A phenylalanine in a loop of the target, just before a short strand, offered a binder an aromatic surface to lean on. The target was a serine aminopeptidase S33 domain-containing protein from the Bacteroidota/Chlorobiota group, and its partner was a 65-residue minibinder. Every structure and binding verdict here was computed, and none was measured.

Target sequence: MILLVSQHSLKMKFSEKYIILKNKNKIFIRSWLPEQKAKKCILIIHGLGEHSGRYEDFGLRLTKKKIGIYSFDLPGHGNSDGRKGHIQKFSEFIDATEQVLIHIRRNNLECQIVLFGHSLGGLIALNFLIDRESREIESAIISSPWIKLAIEVPKYLLNIQRVFKNLFPSFSLNNRINPQDLSKDRKIINEYINDKNVHDRISIKLYSEVVNSIQLVKEKSEKIKIRTLIYHGKNDRLISYHGSEEINKKINNSEINILNNVYHEPHNDIEKDLVFDKIYKFLEIK

Starting binder: MNFDLDDIDGIDGDLPEMLAAIEAEMEKVKNAPDPDSEEGRKKYAALKRLYRNVLKKYEEEERER

Computed backbone of the complex, before any changes:
Amino acid sequence: MILLVSQHSLKMKFSEKYIILKNKNKIFIRSWLPEQKAKKCILIIHGLGEHSGRYEDFGLRLTKKKIGIYSFDLPGHGNSDGRKGHIQKFSEFIDATEQVLIHIRRNNLECQIVLFGHSLGGLIALNFLIDRESREIESAIISSPWIKLAIEVPKYLLNIQRVFKNLFPSFSLNNRINPQDLSKDRKIINEYINDKNVHDRISIKLYSEVVNSIQLVKEKSEKIKIRTLIYHGKNDRLISYHGSEEINKKINNSEINILNNVYHEPHNDIEKDLVFDKIYKFLEIK
Amino acid sequence: MNFDLDDIDGIDGDLPEMLAAIEAEMEKVKNAPDPDSEEGRKKYAALKRLYRNVLKKYEEEERER
């Protein structure tokens, strides 16, 4: 930060802006761009309850490697429109991702695009690659994707969700994400707890759409032909790494790293330098 | 990740209609072939907690109107 203070502050270009989607929702976009035009850009899709602002360290690290970073706040998250933790159809996530990609290309006509997704964002990225043909995506990085919960939801709660999902779709509950399960780094835990753009909601409809989207990914991931890196913390208490192993077997051009002693957010855990080294290697950066 | 029935929010929901739907589901559990099974008792208890919490929210909203 000290090297990027005020008038001397930016050896990279940081930007925050809104775009208006076809459905009239405002989507908040953050970018971290090197001063010289990047030949490779990563679009980051964040997880449930968080927002694009939590990827500042990711942005700073990659711009030092001359890679541009874009991220956006999902519908119902951060500074974007929508009820917190709610979506009516999973395709709204896919459509938002596509429109952000169009925005990126308008500003970076020759930039190769890498799609990055974490947790819920990992599930969104996988669904996007299946649904939209990945011709314009160079490669994908999938972090701790929401394929299999670490602890199964009791059957009686699943039954209640099924009964009420169509009657009261926007009805929402605490998502029960324990901040201590995200990382062993106390700074990360405290920042999450004190972040007023983080929410703790999940609507019945969002959960229902996630369940359906997981099934689609399990059935159709062999359609993903691009190079794909999957990594997952072995000690993730929110999302089971076994789901990542299952998806890795279905994607023909993928590699997987199960990370010992790492929790739900590998890029924010104390082992993050090793995680970024794996990202650099995958992206062929020296 | 599990649902927390004690921490709810649902601005678009019609709370009286939701209360009625919960009552109806509780009645179905009572009339099921094995209402005293462990699963049946857990479902009924969860619905009762949900009813109480939705009712509390409804009463709070009526007080603010």
């Amino acid at each position: 930060m000290i090297l990027l203070v005020s008038q001397h502050s930016l050896k990279m270009k940081f930007s925050e802006k809104y775009i208006i989607l076809k459905n009239k929702n405002k989507i908040f976009i953050r970018s971290w761009l090197p001063e010289q035009k990047a030949k490779k850009c990563i679009l980051i899709i964040h997880g449930l309850g968080e927002h694009s602002g939590r990827y500042e360290d990711f942005g700073l690290r990659l711009t030092k490697k001359k890679i541009g970073i874009y991220s956006f706040d999902l519908p119902g998250h951060g500074n974007s429109d929508g009820r917190k933790g709610h979506i009516q159809k999973f395709s709204e996530f896919i459509d938002a991702t596509e429109q952000v990609l169009i925005h990126i290309r308008r500003n970076n006509l020759e930039c190769q695009i890498v799609l990055f997704g974490h947790s819920l964002g990992g599930l969104i990225a996988l669904n996007f690659l299946i649904d939209r043909e990945s011709r314009e995506i160079e490669s994908a990085i999938i972090s701790s994707p929401w394929i299999k919960l670490a602890i199964e939801v009791p059957k009686y709660l699943l039954n209640i969700q099924r009964v009420f999902k169509n009657l009261f779709p926007s009805f929402s509950l605490n998502n029960r994400i324990n901040p201590q399960d995200l990382s062993k780094d106390r700074k990360i835990i405290n920042e999450y707890i004190n972040d007023k753009n983080v929410h703790d909601r999940i609507s019945i409809k969002l959960y229902s759409e996630v369940v359906n989207s997981i099934q689609l990914v399990k059935e159709k991931s062999e359609k993903i032909k691009i190079r794909t890196l999957i990594y997952h913390g072995k000690n993730d208490r929110l999302i089971s790494y076994h789901g990542s192993e299952e998806i890795n077997k279905k994607i023909n051009n993928s590699e997987i790293n199960i990370l010992n002693n790492v929790y739900h957010e590998p890029h924010n855990d104390i082992e993050k330098d090793l995680v970024f080294d794996k990202i650099y290697k995958f992206l062929e950066i020296k | 990740m599990n649902f927390d029935l004690d921490d709810i929010d649902g601005i678009d929901g019609d709370l009286p209609e939701m209360l009625a739907a919960i009552e109806a589901e509780m009645e179905k559990v009572k009339n099921a072939p094995d209402p005293d099974s462990e699963e049946g008792r857990k479902k009924y208890a969860a619905l009762k907690r949900l009813y109480r919490n939705v009712l509390k929210k409804y009463e709070e909203e009526e007080r603010e109107r």

That phenylalanine was the target's Phe171. Residues numbered up to 65 belong to the binder, and all higher numbers to the target. Each trial made one swap in the reference, meaning the best design up to that point.

## Trial 1: E39K

Variant E39K was predicted to be a poorer binder than the starting design. Glu39, in the binder's second helix, had packed against the target's Tyr156 and hydrogen-bonded to its backbone. The lysine variant could not be docked reliably, so its contacts were unknown. The reversed charge may have been unwelcome near the target's Lys155.

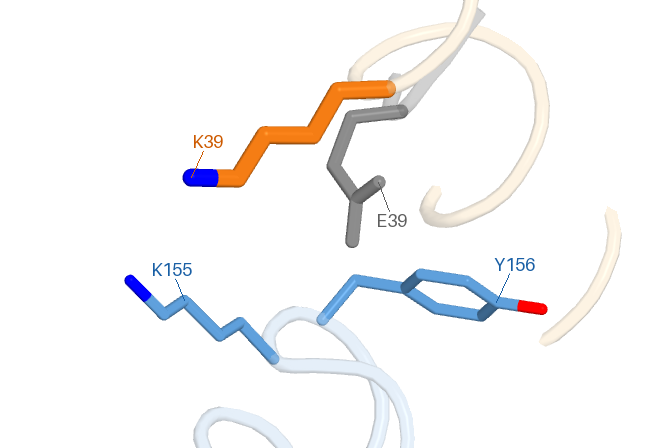
E39K beside target Lys155 and Tyr156, with the old side chain gray, the new one orange and target residues blue. The close-ups each come from a single predicted structure, whose polar contacts are dashed; the discussion ignores those that don't recur across predictions.

## Trial 2: N2S

For N2S, expected binding was on par with the reference's, and the swap was not kept. Asn2, in the binder's opening loop, only grazed the target. Serine still brushed Asn174, Asn175 and Arg176 but no longer reached Val153, Pro154 or Leu157. Such glancing contacts apparently contributed little.

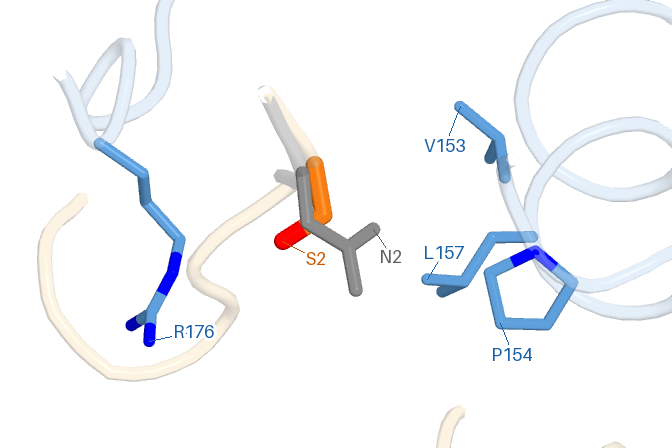
N2S with target Val153, Pro154, Leu157 and Arg176.

## Trial 3: I11P

Relative to the reference, I11P was predicted to bind better. Ile11, in the loop after the binder's strand, had hardly reached the target's Arg83, whereas proline packed against Phe171. Binder Asp14 and Leu15 also settled onto that ring, and Asp14 onto Phe168, although Asp12 lost its salt bridge to Arg83. Proline restricts the backbone and sits well against aromatic rings, so it may have turned the loop toward the phenylalanines. This variant became the reference.

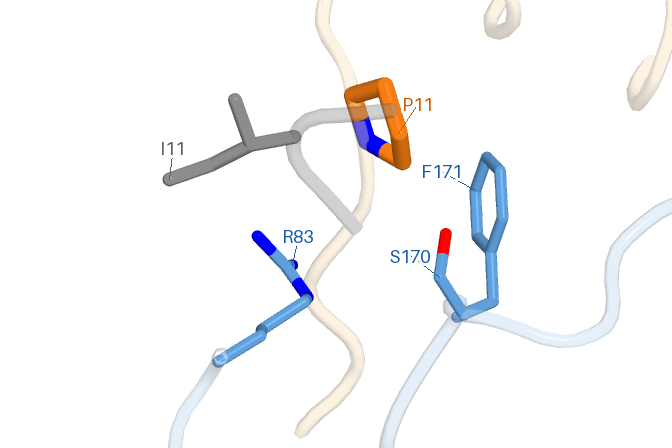
I11P with target Arg83, Ser170 and Phe171.

## Trial 4: I8Y

With I8Y, predicted affinity fell. Ile8, on the binder's strand, had packed against the target's Phe171 and Leu173, and the tyrosine variant gave no trustworthy pose. Isoleucine is compact and favors strands, so a large ring may have crowded the pairing between binder and target strands. Ile8 stayed.

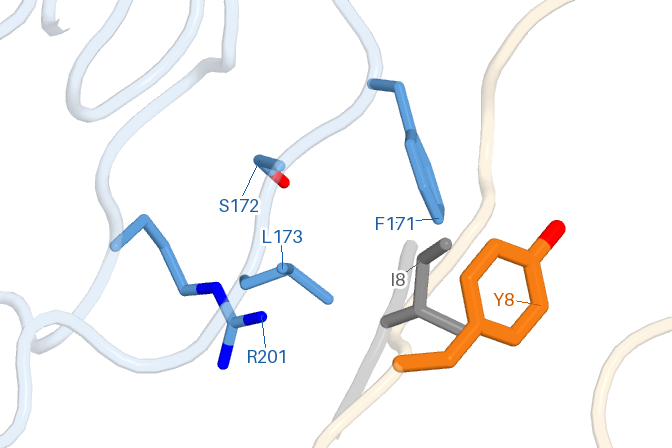
I8Y with target Phe171, Ser172, Leu173 and Arg201.

## Trial 5: L50Y

Modelled binding after L50Y was reduced. Leu50, in the second helix, had rested on the target's Phe164. With tyrosine, the binder's placement became uncertain. This hydrophobic spot perhaps lacked room for the ring or a partner for its hydroxyl, and leucine was retained.

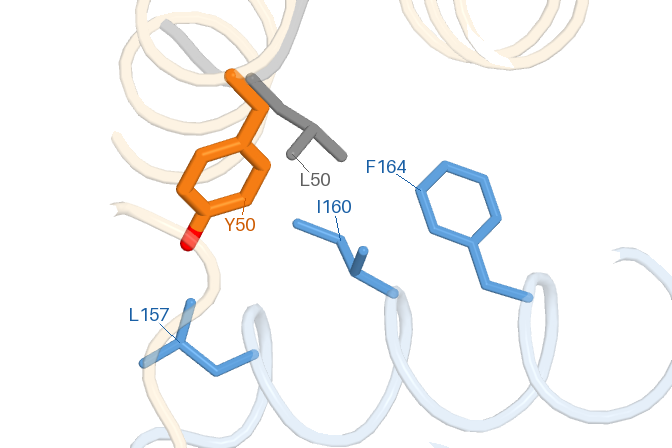
L50Y with target Leu157, Ile160 and Phe164.

## Trial 6: E25K

E25K was classed as strongly affinity-reducing in the prediction. Glu25, in the first helix, had packed against the target's Val163, and no dependable complex emerged with lysine. Glutamate had made no salt bridge to the target, so the contacts did not explain so large a drop. The swap was discarded.

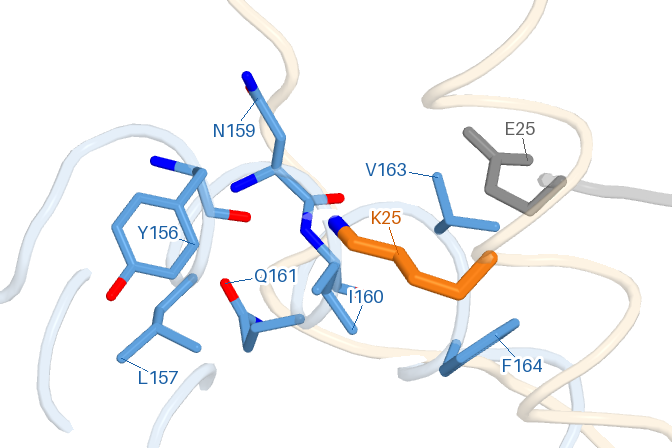
E25K overlaid on the earlier design's pose, near target Asn159, Ile160, Val163 and Phe164.

## Trial 7: K43Y

Variant K43Y behaved as an improved binder in the model. Lys43, in the second helix, had lain against the target's Tyr156, Asn159 and Ile160. Tyrosine kept Tyr156 and Asn159, while binder Leu5 took up Ile160. Binder Phe3 also reached Ile202 and Asp4 gained a backbone hydrogen bond with Asn174, though Pro11, Asp14 and Leu15 left Phe171. A broad, uncharged ring plausibly suited this partly polar helix surface better than a flexible cation. Tyr43 joined Pro11 in the reference.

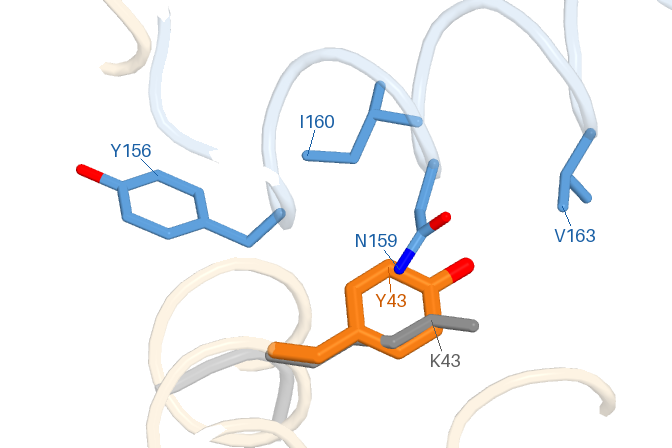
K43Y with target Tyr156, Asn159, Ile160 and Val163.

## Trial 8: A46V

For A46V, expected binding was weaker than the reference's. Ala46, in the second helix, had packed against the target's Tyr156, and valine added Ile160. Binder Pro11 and Lys42 gained packing too, but Leu5 lost Ile160, Ala21 lost Phe168, and Asp9 lost a salt bridge to Arg83. Valine may simply have displaced Leu5, and its branched side chain is also less suited to a helix. Alanine remained.

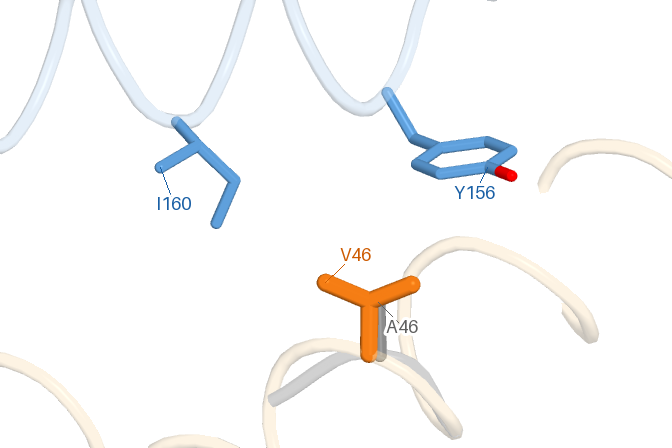
A46V with target Tyr156 and Ile160.

## Trial 9: M18F

Relative to the reference, M18F was predicted to bind more tightly. Met18, in the first helix, had touched the target's Phe168 and Phe171. Phenylalanine held both and reached Phe164, likely completing an aromatic cluster.

Nearby, binder Asp9 switched its salt bridge from Arg83 to Arg201, Gly10 made a backbone hydrogen bond to Arg83, and Pro11 moved from Arg83 to Phe168. Asp4 lost its backbone bond with Asn174. Phe18 was carried forward.

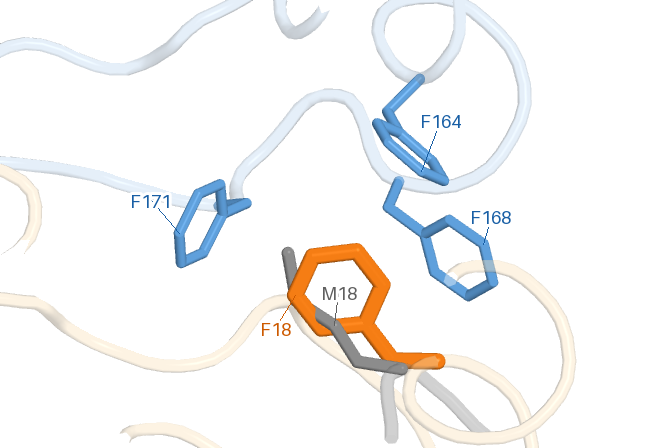
M18F with target Phe164, Phe168 and Phe171.

## Trial 10: K42N

With K42N, predicted affinity stayed about where it was. Lysine and asparagine both merely skimmed the target's Tyr156 from the second helix. Binder Glu39 lost its packing on Lys155, with no evident cost. The position seemed peripheral, and the reference kept Lys42.

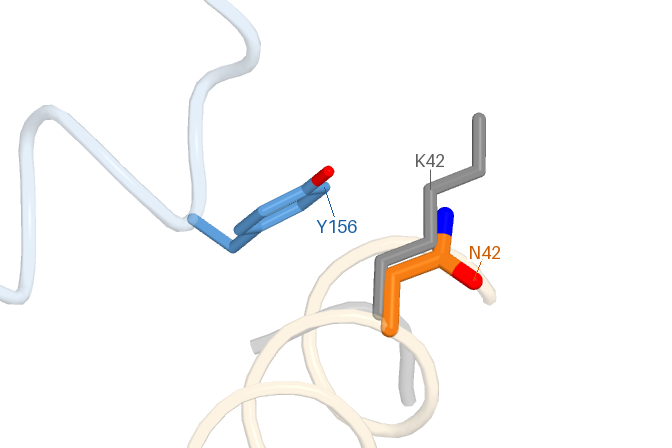
K42N with target Tyr156.

## Trial 11: L47M

Modelled binding after L47M was reduced. Methionine packed against the target's Phe164 from the second helix, just as Leu47 had. The differences lay elsewhere: binder Asp9 returned from Arg201 to Arg83, Gly10 lost its bond to Arg83, and Pro11 left Phe168. New backbone hydrogen bonds from Asp4 and Asp7 did not appear to compensate. Leucine's shape may have seated the binder more precisely, and it stayed.

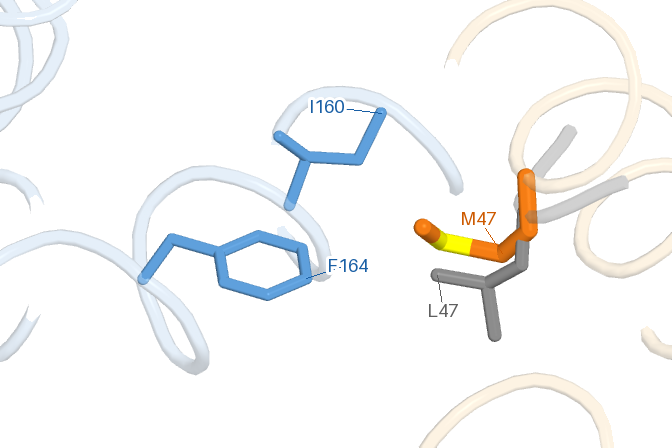
L47M with target Ile160 and Phe164.

## Trial 12: E25G

E25G was classed as sharply lowering predicted affinity and was rejected. Glu25 by then packed against the target's Val163 and Phe164, while glycine made no lasting contact. Despite gains at binder Asp4, Asp7 and Asp14, the contacts of Asp9, Gly10 and Pro11 lost with L47M disappeared again. Since lysine had also fared badly, length alone seemed insufficient. Glutamate may have both covered the target's helix and stabilized its own.

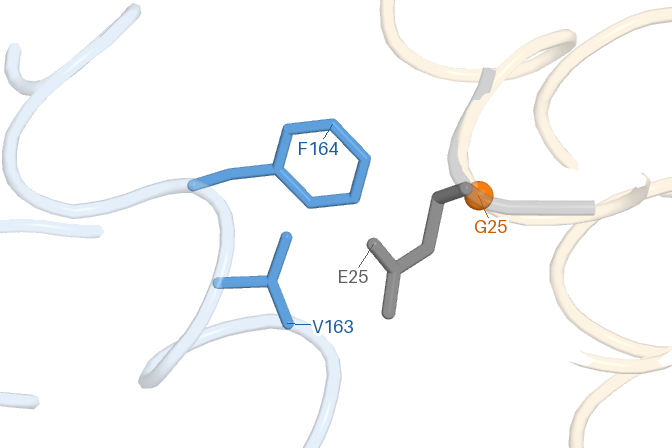
E25G with target Val163 and Phe164.

## Trial 13: L47Y

Variant L47Y was predicted to be a weaker binder. Tyrosine kept leucine's contact with the target's Phe164, added Ile160 and hydrogen-bonded to Asn159. Binder Leu5, Asp7 and Asp14 gained contacts too, yet Asp9 again lost its salt bridge to Arg201, Gly10 its bond to Arg83, and Pro11 its packing on Phe168. As with methionine, a longer side chain may have shifted the binder at the expense of its strand and loop. Leu47 was retained.

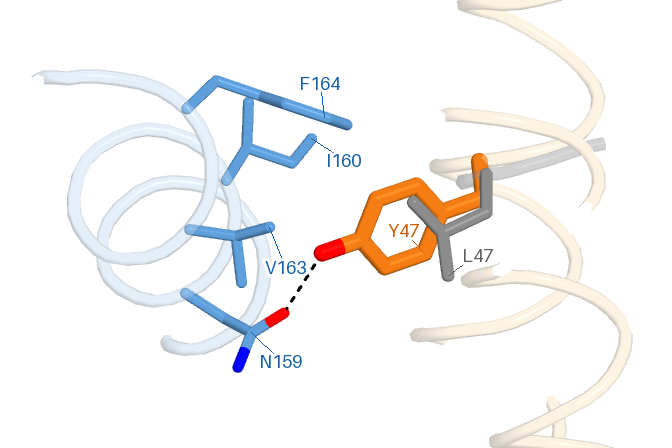
L47Y with target Asn159, Ile160, Val163 and Phe164.

## Trial 14: G10L

For G10L, expected binding was stronger than the reference's, and the swap was kept. Glycine and leucine made the same backbone hydrogen bond from the binder's loop to the target's Arg83, so the contacts left the gain unexplained. One possibility was that replacing glycine made the loop less floppy.

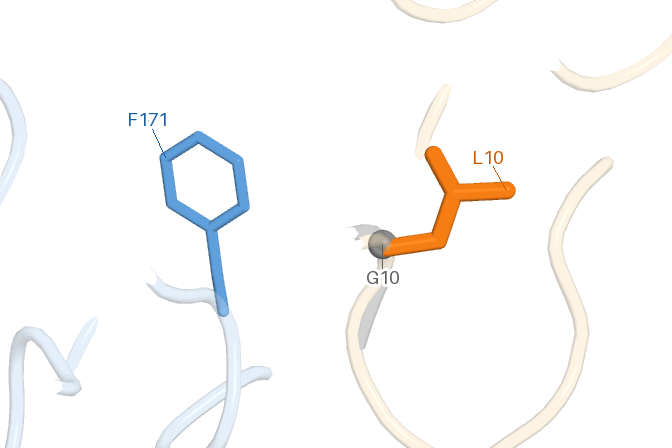
G10L with target Phe171.

## The design and its target

The best design carried G10L+I11P+M18F+K43Y. It was predicted to bind far better than the start, with a confidently modelled interface.

Final binder: MNFDLDDIDLPDGDLPEFLAAIEAEMEKVKNAPDPDSEEGRKYYAALKRLYRNVLKKYEEEERER

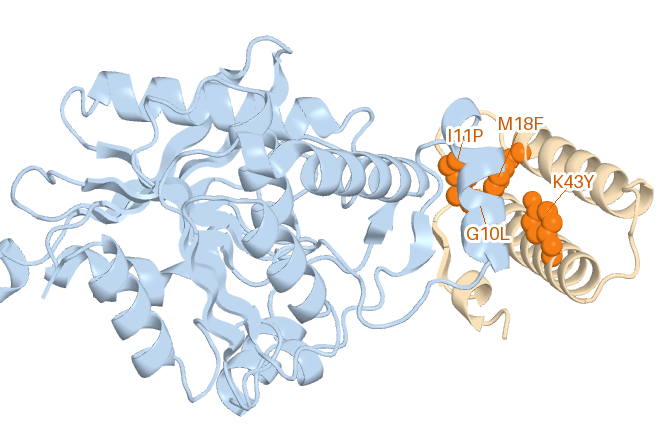
The final complex, with the target pale blue, the binder pale orange and the side chains that differ from the start as orange spheres.

The predictions favored hydrophobic cover for the target's Phe164, Phe168 and Phe171: an aromatic ring at binder position 18, proline at 11, and aliphatic side chains at Ile8, Ile22, Leu47 and Leu50. Along the target's helix they favored tyrosine at 43, a small residue at 46, and glutamate at 25 and 39.

In the final model, binder Asp7 and Asp9 paired through their backbones with the target's Asn174 and Ser172, and both formed salt bridges with Arg201. Binder Asp4 and Asp12 met Arg176 and Arg83. Leucine was preferred to glycine at 10, while positions 2 and 42 tolerated the small polar residues tried.

The predictions argued against tyrosine at 8, 47 or 50, methionine at 47, valine at 46, lysine at 39, and above all lysine or glycine at 25. Extra local contact was not favored when it came at the cost of packing and salt bridges elsewhere.